The target is a tyrosine-protein phosphatase from Micrococcales.

Target sequence: MTMKLEWAGLANARDLGGIPLGNGGYTVAGAFARSDHPQMLTPAGWDQLASYGIRTVVSLETGGLEGEAAFRANRPVEAPEHISAELLRVPIEDGADDDFMERWARTGLWGTPLYFKDALERWPELHGTALNVLGTAERPVLVHCGRGHDRTGIMSLLLLALAGATGEGITEDYLQSARNLQAREPSAVEKGEAALQRAGTTALECIQGAMAAVTDDWLRGAGVKAEALANIRSSLLGDDTTVF

Starting minibinder sequence: MRLKRSYDTIEEFLAAVEARMGAPPKILRSLAARFERSKRKFPGKSDSEVLQEIARDQLGVTIR

Modelled complex:
């Protein structure tokens, strides 16, 4: 069961707490939340975000790397003056990577986990940089992209996998995005299901494949620091967590 | 430590980005390349002005 956050203007905000762990417990709320783009927040929505206690907002959108034409120019998040949260942009995709973009972006496969493993293998250092930022950012942290679905979905997978969440739990969290976005994108669930069916796979299989790619060797090659890894785990499991 | 709005030199900026974000050489080289292009395109801008724009536009650091 996901912990939806009802911040006025957003459709896809939720906390990463309450996700089942392989050892029988659940992730802890209040460390990491995910959402669609905060530019959609109303003034009341910004107040709700502040009341929730968000201290850091991390955008995963391409803002300064070459090739962002495929994603439209993305502006930094502009928060009202009374919001004291730190705002950072930490892109996890290289839009100038024509081979990857031709294979995945231009074929309309966004909104599915079909490309997750390939993205992790293609840009380990970009994902590792984001993990290092998330490992040291003041909690609670809000992580987002445009829709909060795909780039945010990959990062949520990484955070949850590192904490020991089950593939089923991560998959259910991922699939919640299309359901949340239906008001804006009425066909989102159907399109995602059709793309998976055409590929002969399932969301769970894709998610498990991506999780299996996150090995100790991958973490080292991605440049993920031991302190960031420990901090992510501590935050999602709690300092004194005795769970099954 | 949060990133600052401004830096005096590209060396200070890249060191701060590496320290705050753990940015790999690929990201640091991309930022350095952008700095050099901007200096060539706008020779009247100081290093500090160019770096402030890069921090805002590439890393989301607000001017406020």
């Amino acid at each position: 069961m996901t912990m939806k956050l009802e911040w006025a203007g957003l459709a896809n905000a939720r906390d990463l707490g309450g996700i089942p762990l392989g050892n029988g417990g659940y992730t802890v709320a209040g460390a990491f939340a995910r959402s669609d783009h905060p530019q959609m927040l109303t003034p009341a929505g910004w107040d709700q975000l502040a009341s929730y206690g968000i201290r850091t907002v991390v955008s995963l959108e391409t803002g300064g790397l070459e090739g962002e034409a495929a994603f439209r120019a993305n502006r930094p998040v502009e928060a009202p003056e009374h919001i004291s949260a730190e705002l950072l942009r930490v892109p996890i995709e290289d839009g100038a990577d024509d081979d990857f973009m031709e294979r995945w972006a231009r074929t309309g496969l966004w909104g599915t986990p079909l490309y997750f493993k390939d993205a992790l293998e293609r840009w380990p250092e970009l994902h590792g940089t984001a993990l290092n930022v998330l490992g040291t950012a003041e909690r609670p942290v809000l992580v987002h992209c445009g829709r909060g679905h795909d780039r945010t979905g990959i990062m949520s997978l990484l955070l949850l996998a590192l904490a020991g969440a089950t593939g089923e739990g991560i998959t259910e969290d991922y699939l919640q995005s299309a359901r949340n976005l239906q008001a804006r994108e009425p066909s989102a669930v159907e399109k995602g299901e059709a793309a998976l069916q055409r590929a002969g796979t399932t969301a769970l299989e894709c998610i498990q494949g991506a999780m299996a790619a996150v090995t100790d060797d991958w973490l080292r090659g991605a440049g993920v620091k031991a302190e960031a890894l420990a901090n992510i785990r501590s935050s999602l499991l709690g300092d004194d967590t005795t769970v099954f | 430590m949060r990133l600052k709005r401004s830096y005096d030199t590209i060396e200070e900026f890249l060191a701060a980005v590496e320290a705050r974000m753990g940015a790999p050489p690929k990201i640091l080289r991309s930022l350095a390349a952008r700095f050099e292009r901007s200096k060539r395109k706008f020779p009247g801008k100081s290093d500090s002005e160019v770096l402030q724009e890069i921090a805002r536009d590439q890393l989301g650091v607000t001017i406020r």

All structures and binding effects described here are predicted, not measured.

What happens when the binder takes two substitutions, methionine 21 to proline and glycine 60 to valine? Computed binding goes down, and the starting design remains the incumbent. Its Met21 rests against target Val90 and Val133, whereas the variant cannot be placed reliably. Proline may disturb the first helix, but neither substitution is tested alone.

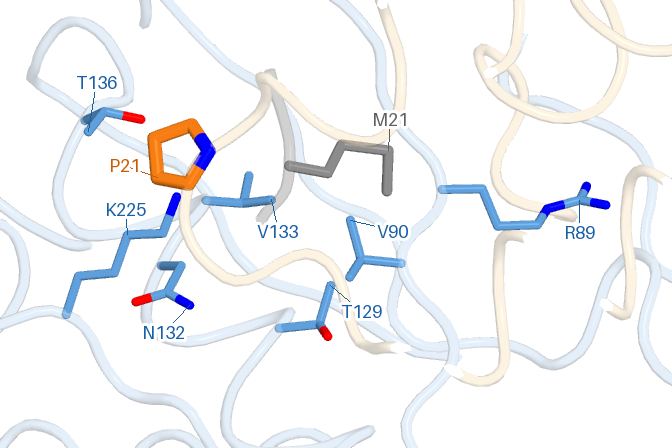
Methionine 21 to proline, overlaid on the earlier pose near target Val90 and Val133, with the old side chain gray, the new one orange and target residues blue. Here and below, any dashes link polar atoms that lie close in one sampled model; the text follows the consensus of the predictions, so the two can differ.

How does leucine 59 to alanine fare? The predicted effect is negative. Binder Leu59 makes a backbone-to-backbone hydrogen bond with target Arg89. Alanine could do the same, yet the variant's placement is uncertain, so a larger side chain may help position this end of the third helix.

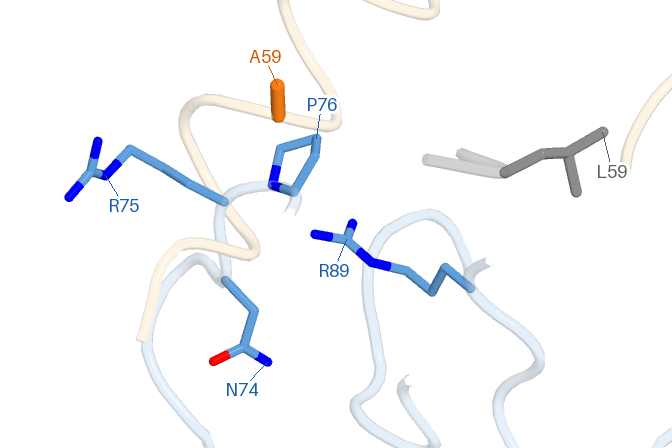
Leucine 59 to alanine, overlaid on the earlier pose near target Pro76 and Arg89.

Does changing glutamine 58 to glutamate matter? Computed binding is about level, and the incumbent stays. Both side chains lie against target Gly64, and the hydrogen bond moves from its backbone to that of neighbouring Leu65, apparently an even trade.

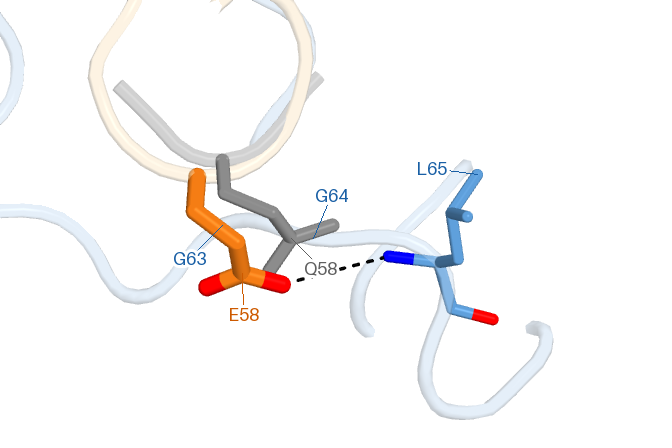
Glutamine 58 to glutamate, beside target Gly63, Gly64 and Leu65.

What about proline 24 to valine with isoleucine 27 to valine? Computed binding goes down. In the incumbent, these residues cover Glu125, Leu126 and Thr129 on a target helix; the variant finds no dependable position. Either proline's rigidity or isoleucine's reach could be missed.

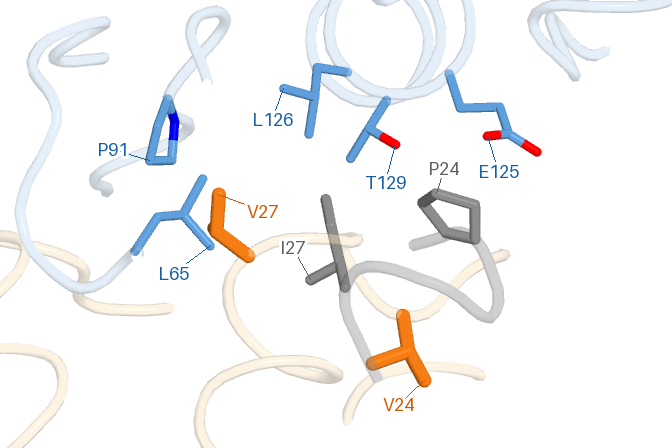
Proline 24 and isoleucine 27 to valine, overlaid on the earlier pose near target Glu125, Leu126 and Thr129.

What follows from arginine 56 to tyrosine? Computed binding goes up sharply, and this variant becomes the incumbent. Arginine, in the third helix, only grazes target Pro76, while tyrosine settles against it and hydrogen-bonds to target Glu78. Aromatic rings pair well with proline, which plausibly explains the gain. Elsewhere, binder Arg37 reaches target Glu66 and binder Arg64 loses its contacts.

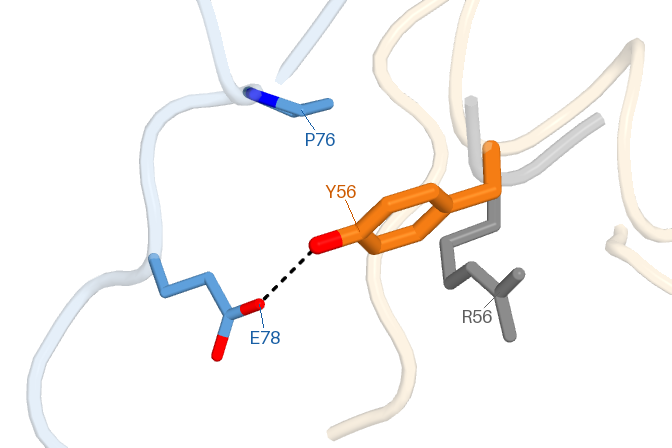
Arginine 56 to tyrosine, with target Pro76 and Glu78.

How do methionine 21 to leucine and arginine 40 to glutamate perform together? The predicted effect is strongly negative. Binder Met21 spans target Val90, Thr129 and Val133, but leucine reaches only Val133. Position 40 has no lasting contact either way, so lost packing is the likelier cause, although the charge reversal may contribute.

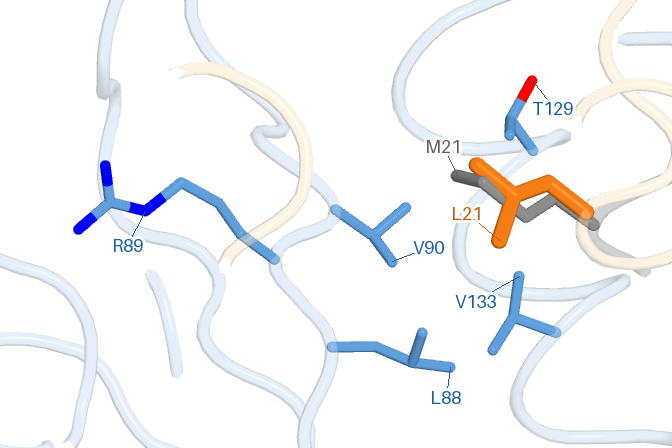
Methionine 21 to leucine, with target Val90, Thr129 and Val133.

What does arginine 2 to glutamate do? It sends computed binding far down. This binder loop residue still touches target Glu86, but loses its hydrogen bond to the backbone of target Ser84. Although arginine sits near a like charge itself, target Arg55, placing an acid beside Glu86 appears to cost more.

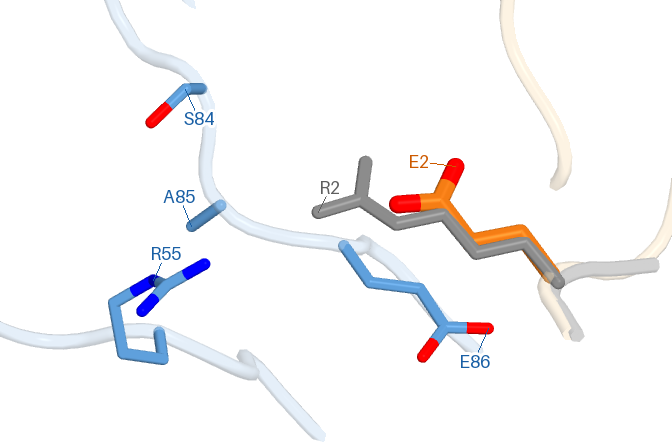
Arginine 2 to glutamate, among target Arg55, Ser84 and Glu86.

And glycine 60 to valine with arginine 64 to leucine? Computed binding goes down steeply. Valine adds packing against target Leu88 and Arg89, while binder position 64 has no steady partner before or after. Binder Tyr56 and Thr62 both lose contacts with target Glu78, suggesting that the pair unsettles the binder's tail.

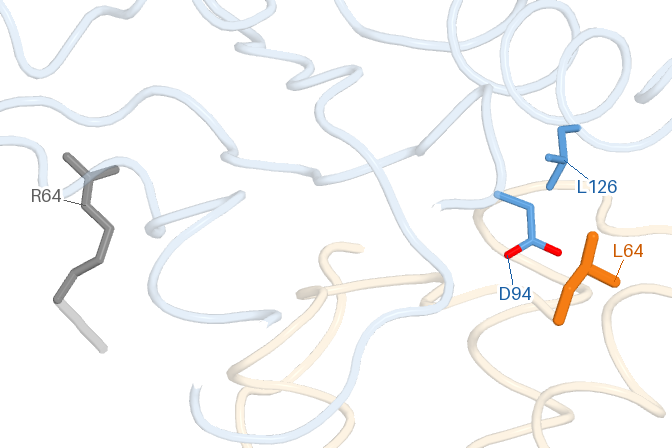
Arginine 64 to leucine, with the old binder overlaid on the new pose and target Asp94 and Leu126 drawn.

How does glutamine 58 to glutamate behave with Tyr56 in the binder? This time the predicted effect is negative. Glutamine touches target Gly63 and hydrogen-bonds to the Gly64 backbone, whereas glutamate merely brushes target Arg89 and Pro91. A substitution's effect can depend on the design that receives it.

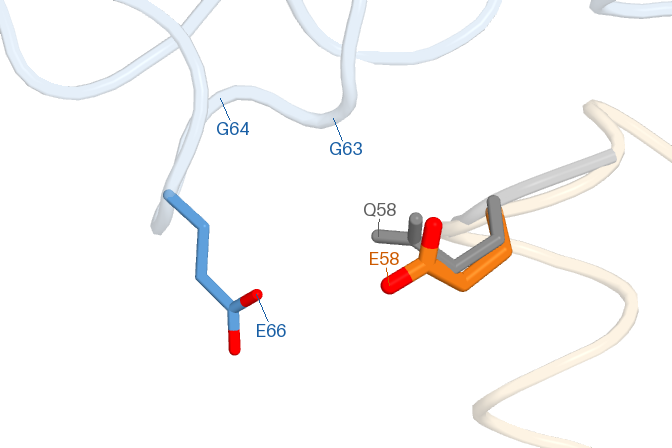
Glutamine 58 to glutamate, near target Gly63, Gly64 and Glu66.

What comes of aspartate 57 to asparagine plus leucine 59 to tyrosine? Computed binding goes up, and both substitutions join the incumbent. Both positions keep their backbone hydrogen bonds to target Arg89. Asn57 now hydrogen-bonds to target Glu66 instead of Gly64, and binder Ser38 and Phe42 close onto that same loop. Removing a negative charge near Glu66 may help, but the tyrosine's share cannot be separated out.

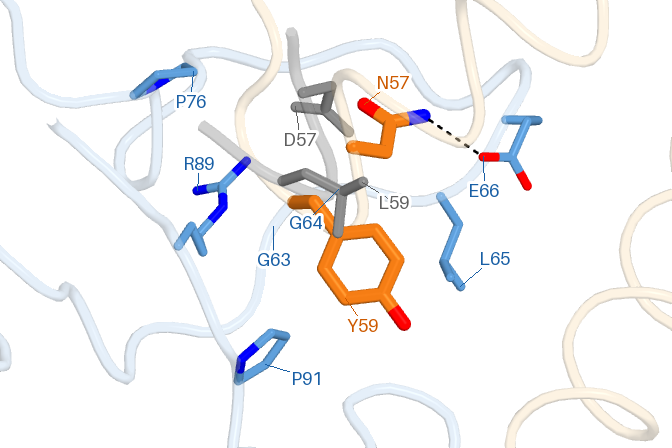
Aspartate 57 to asparagine and leucine 59 to tyrosine, with target Gly64, Glu66 and Arg89.

Where does isoleucine 27 to asparagine lead? The predicted effect is large and negative. Ile27, in the binder's second helix, lies against target Glu125 and Leu126, and with asparagine no reliable complex emerges. This spot probably needs a nonpolar side chain.

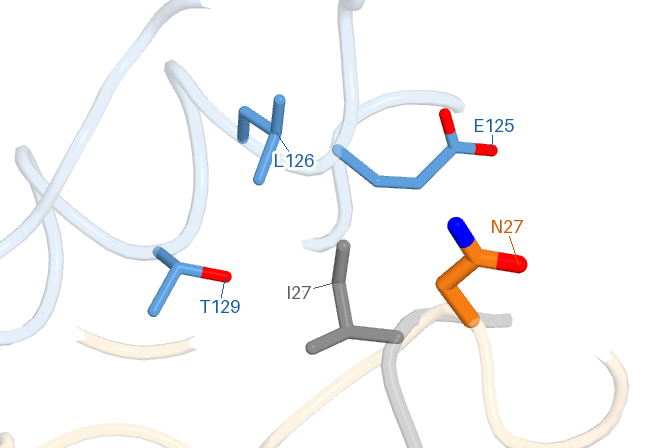
Isoleucine 27 to asparagine, overlaid on the earlier pose near target Glu125, Leu126 and Thr129.

What if arginine 2 to methionine accompanies glycine 22 to aspartate? Computed binding goes down a long way. Binder Arg2's salt bridge to target Glu86 disappears, and position 22 trades a backbone hydrogen bond to target Asn132 for packing against Asn132 and Lys225. The binder shifts, and its Ser38 and Phe42 leave target Glu66. Either substitution could be responsible.

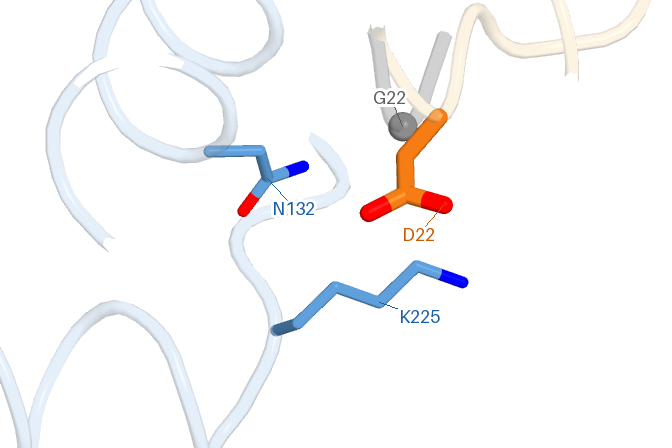
Glycine 22 to aspartate, with target Asn132 and Lys225.

How does glutamine 58 to leucine compare? Its predicted effect is negative. In this incumbent Gln58 leans on target Pro91, which leucine hardly reaches. Binder Arg34 also loses its hydrogen bond to target Gly64 and its salt bridge to Glu66, so glutamine may help organize the surrounding polar contacts.

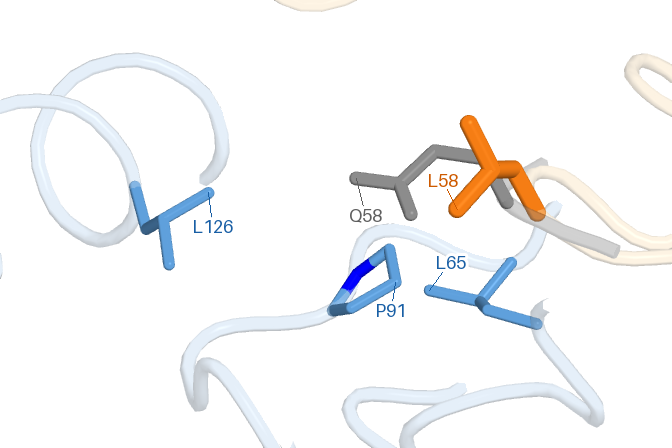
Glutamine 58 to leucine, with target Leu65, Pro91 and Leu126.

What results from arginine 2 to leucine with alanine 23 to leucine? Computed binding goes down heavily, and the variant's position is unresolved. Leucine cannot replace the salt bridge to target Glu86. Added bulk at binder Ala23, which only skims target Thr129, might also interfere.

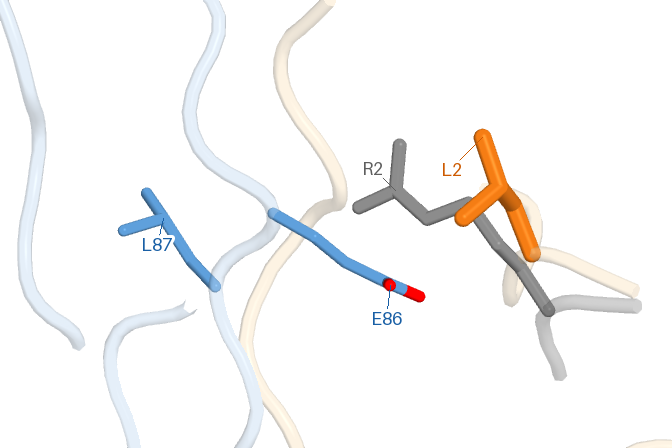
Arginine 2 to leucine, beside target Glu86 and Leu87.

And phenylalanine 42 to glutamine with glutamine 58 to lysine? The predicted effect is strongly negative. The incumbent sets Phe42 against target Glu66 and Gly67, and Gln58 against target Pro91. Both contacts may suffer, but without a trustworthy model of the complex the cause stays open.

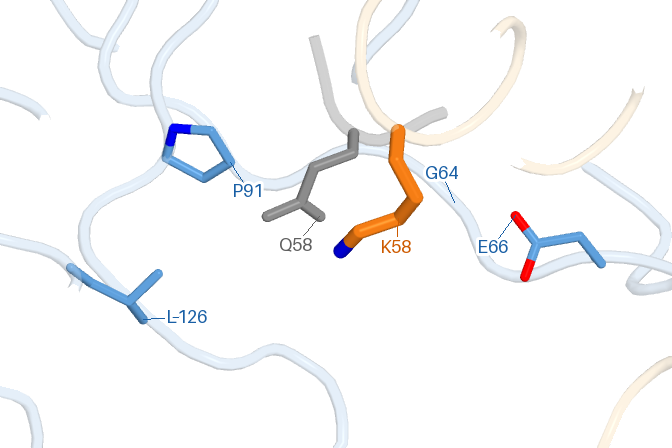
Glutamine 58 to lysine, overlaid on the earlier pose near target Gly64, Glu66 and Pro91.

What does phenylalanine 42 to isoleucine do alone? Computed binding goes down. Isoleucine does not maintain the contact with target Glu66 and Gly67, and a new hydrogen bond from binder Arg64 to the backbone of target Ile83 evidently fails to compensate. A broad, flat ring probably fits this loop better.

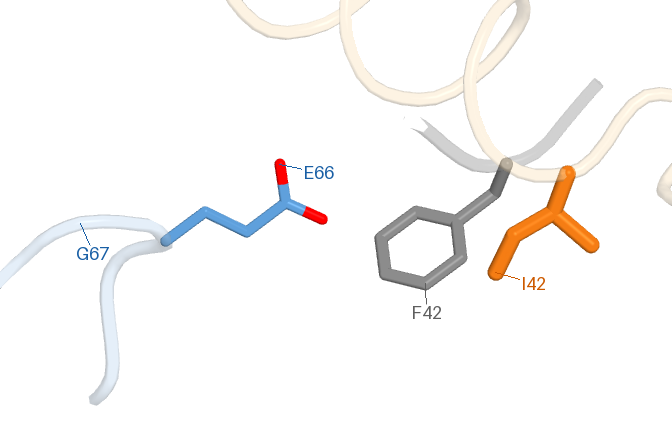
Phenylalanine 42 to isoleucine, with target Glu66 and Gly67.

How do isoleucine 54 to glutamine and asparagine 57 to threonine fare? Together they take computed binding far down. Both positions lose target Glu66, as do binder Ser38 and Phe42. Thr57 touches target Ala70 instead, and binder Gly60 gains a backbone hydrogen bond to target Arg89 as position 57 loses one. Releasing the Glu66 loop is the likely cost.

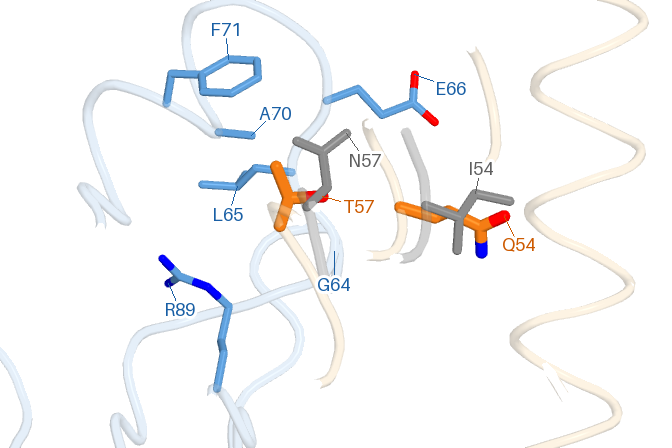
Isoleucine 54 to glutamine and asparagine 57 to threonine, with target Glu66, Ala70 and Arg89.

The best design overall carries arginine 56 to tyrosine, aspartate 57 to asparagine and leucine 59 to tyrosine. Its computed binding is far above the start's, and its interface is confidently predicted.

Final sequence: MRLKRSYDTIEEFLAAVEARMGAPPKILRSLAARFERSKRKFPGKSDSEVLQEIAYNQYGVTIR

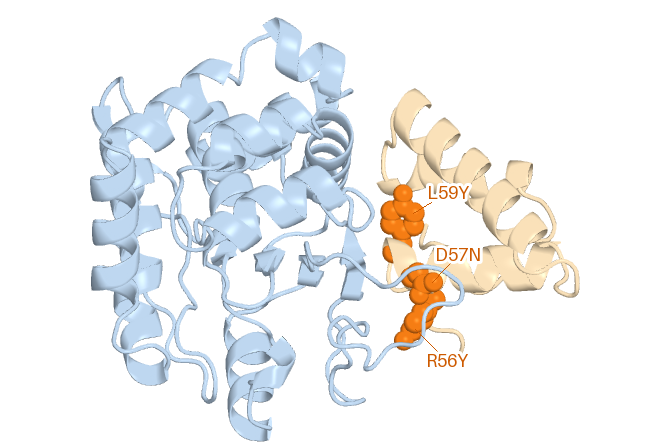
The whole final complex, with the target pale blue, the binder pale orange and side chains that differ from the start as orange spheres.

The predictions favor a binder whose third helix places an aromatic residue at 56 against target Pro76 and offers backbone hydrogen bonds from 57 and 59 to target Arg89, with a large side chain at 59. Around target Glu66, they favor the binder's neutral Asn57, positive Arg34 and packing from Ser38, Phe42 and Ile54. No tested replacement improves on glutamine at 58.

On the target's helices, the models prefer a long nonpolar side chain at binder position 21, bridging target Val133 and the strand residue Val90, and isoleucine at 27 against target Leu126. Binder Arg2 and Arg20 supply positive charge for target Glu86, as binder Lys26 does for target Glu125. The predictions argue against an acid at binder position 2, a small polar residue at 27, losing the ring at 42 and trimming 59 to alanine. Substitutions at 21 to 24, 54 and 60 also look unfavorable, though that evidence comes only from paired changes.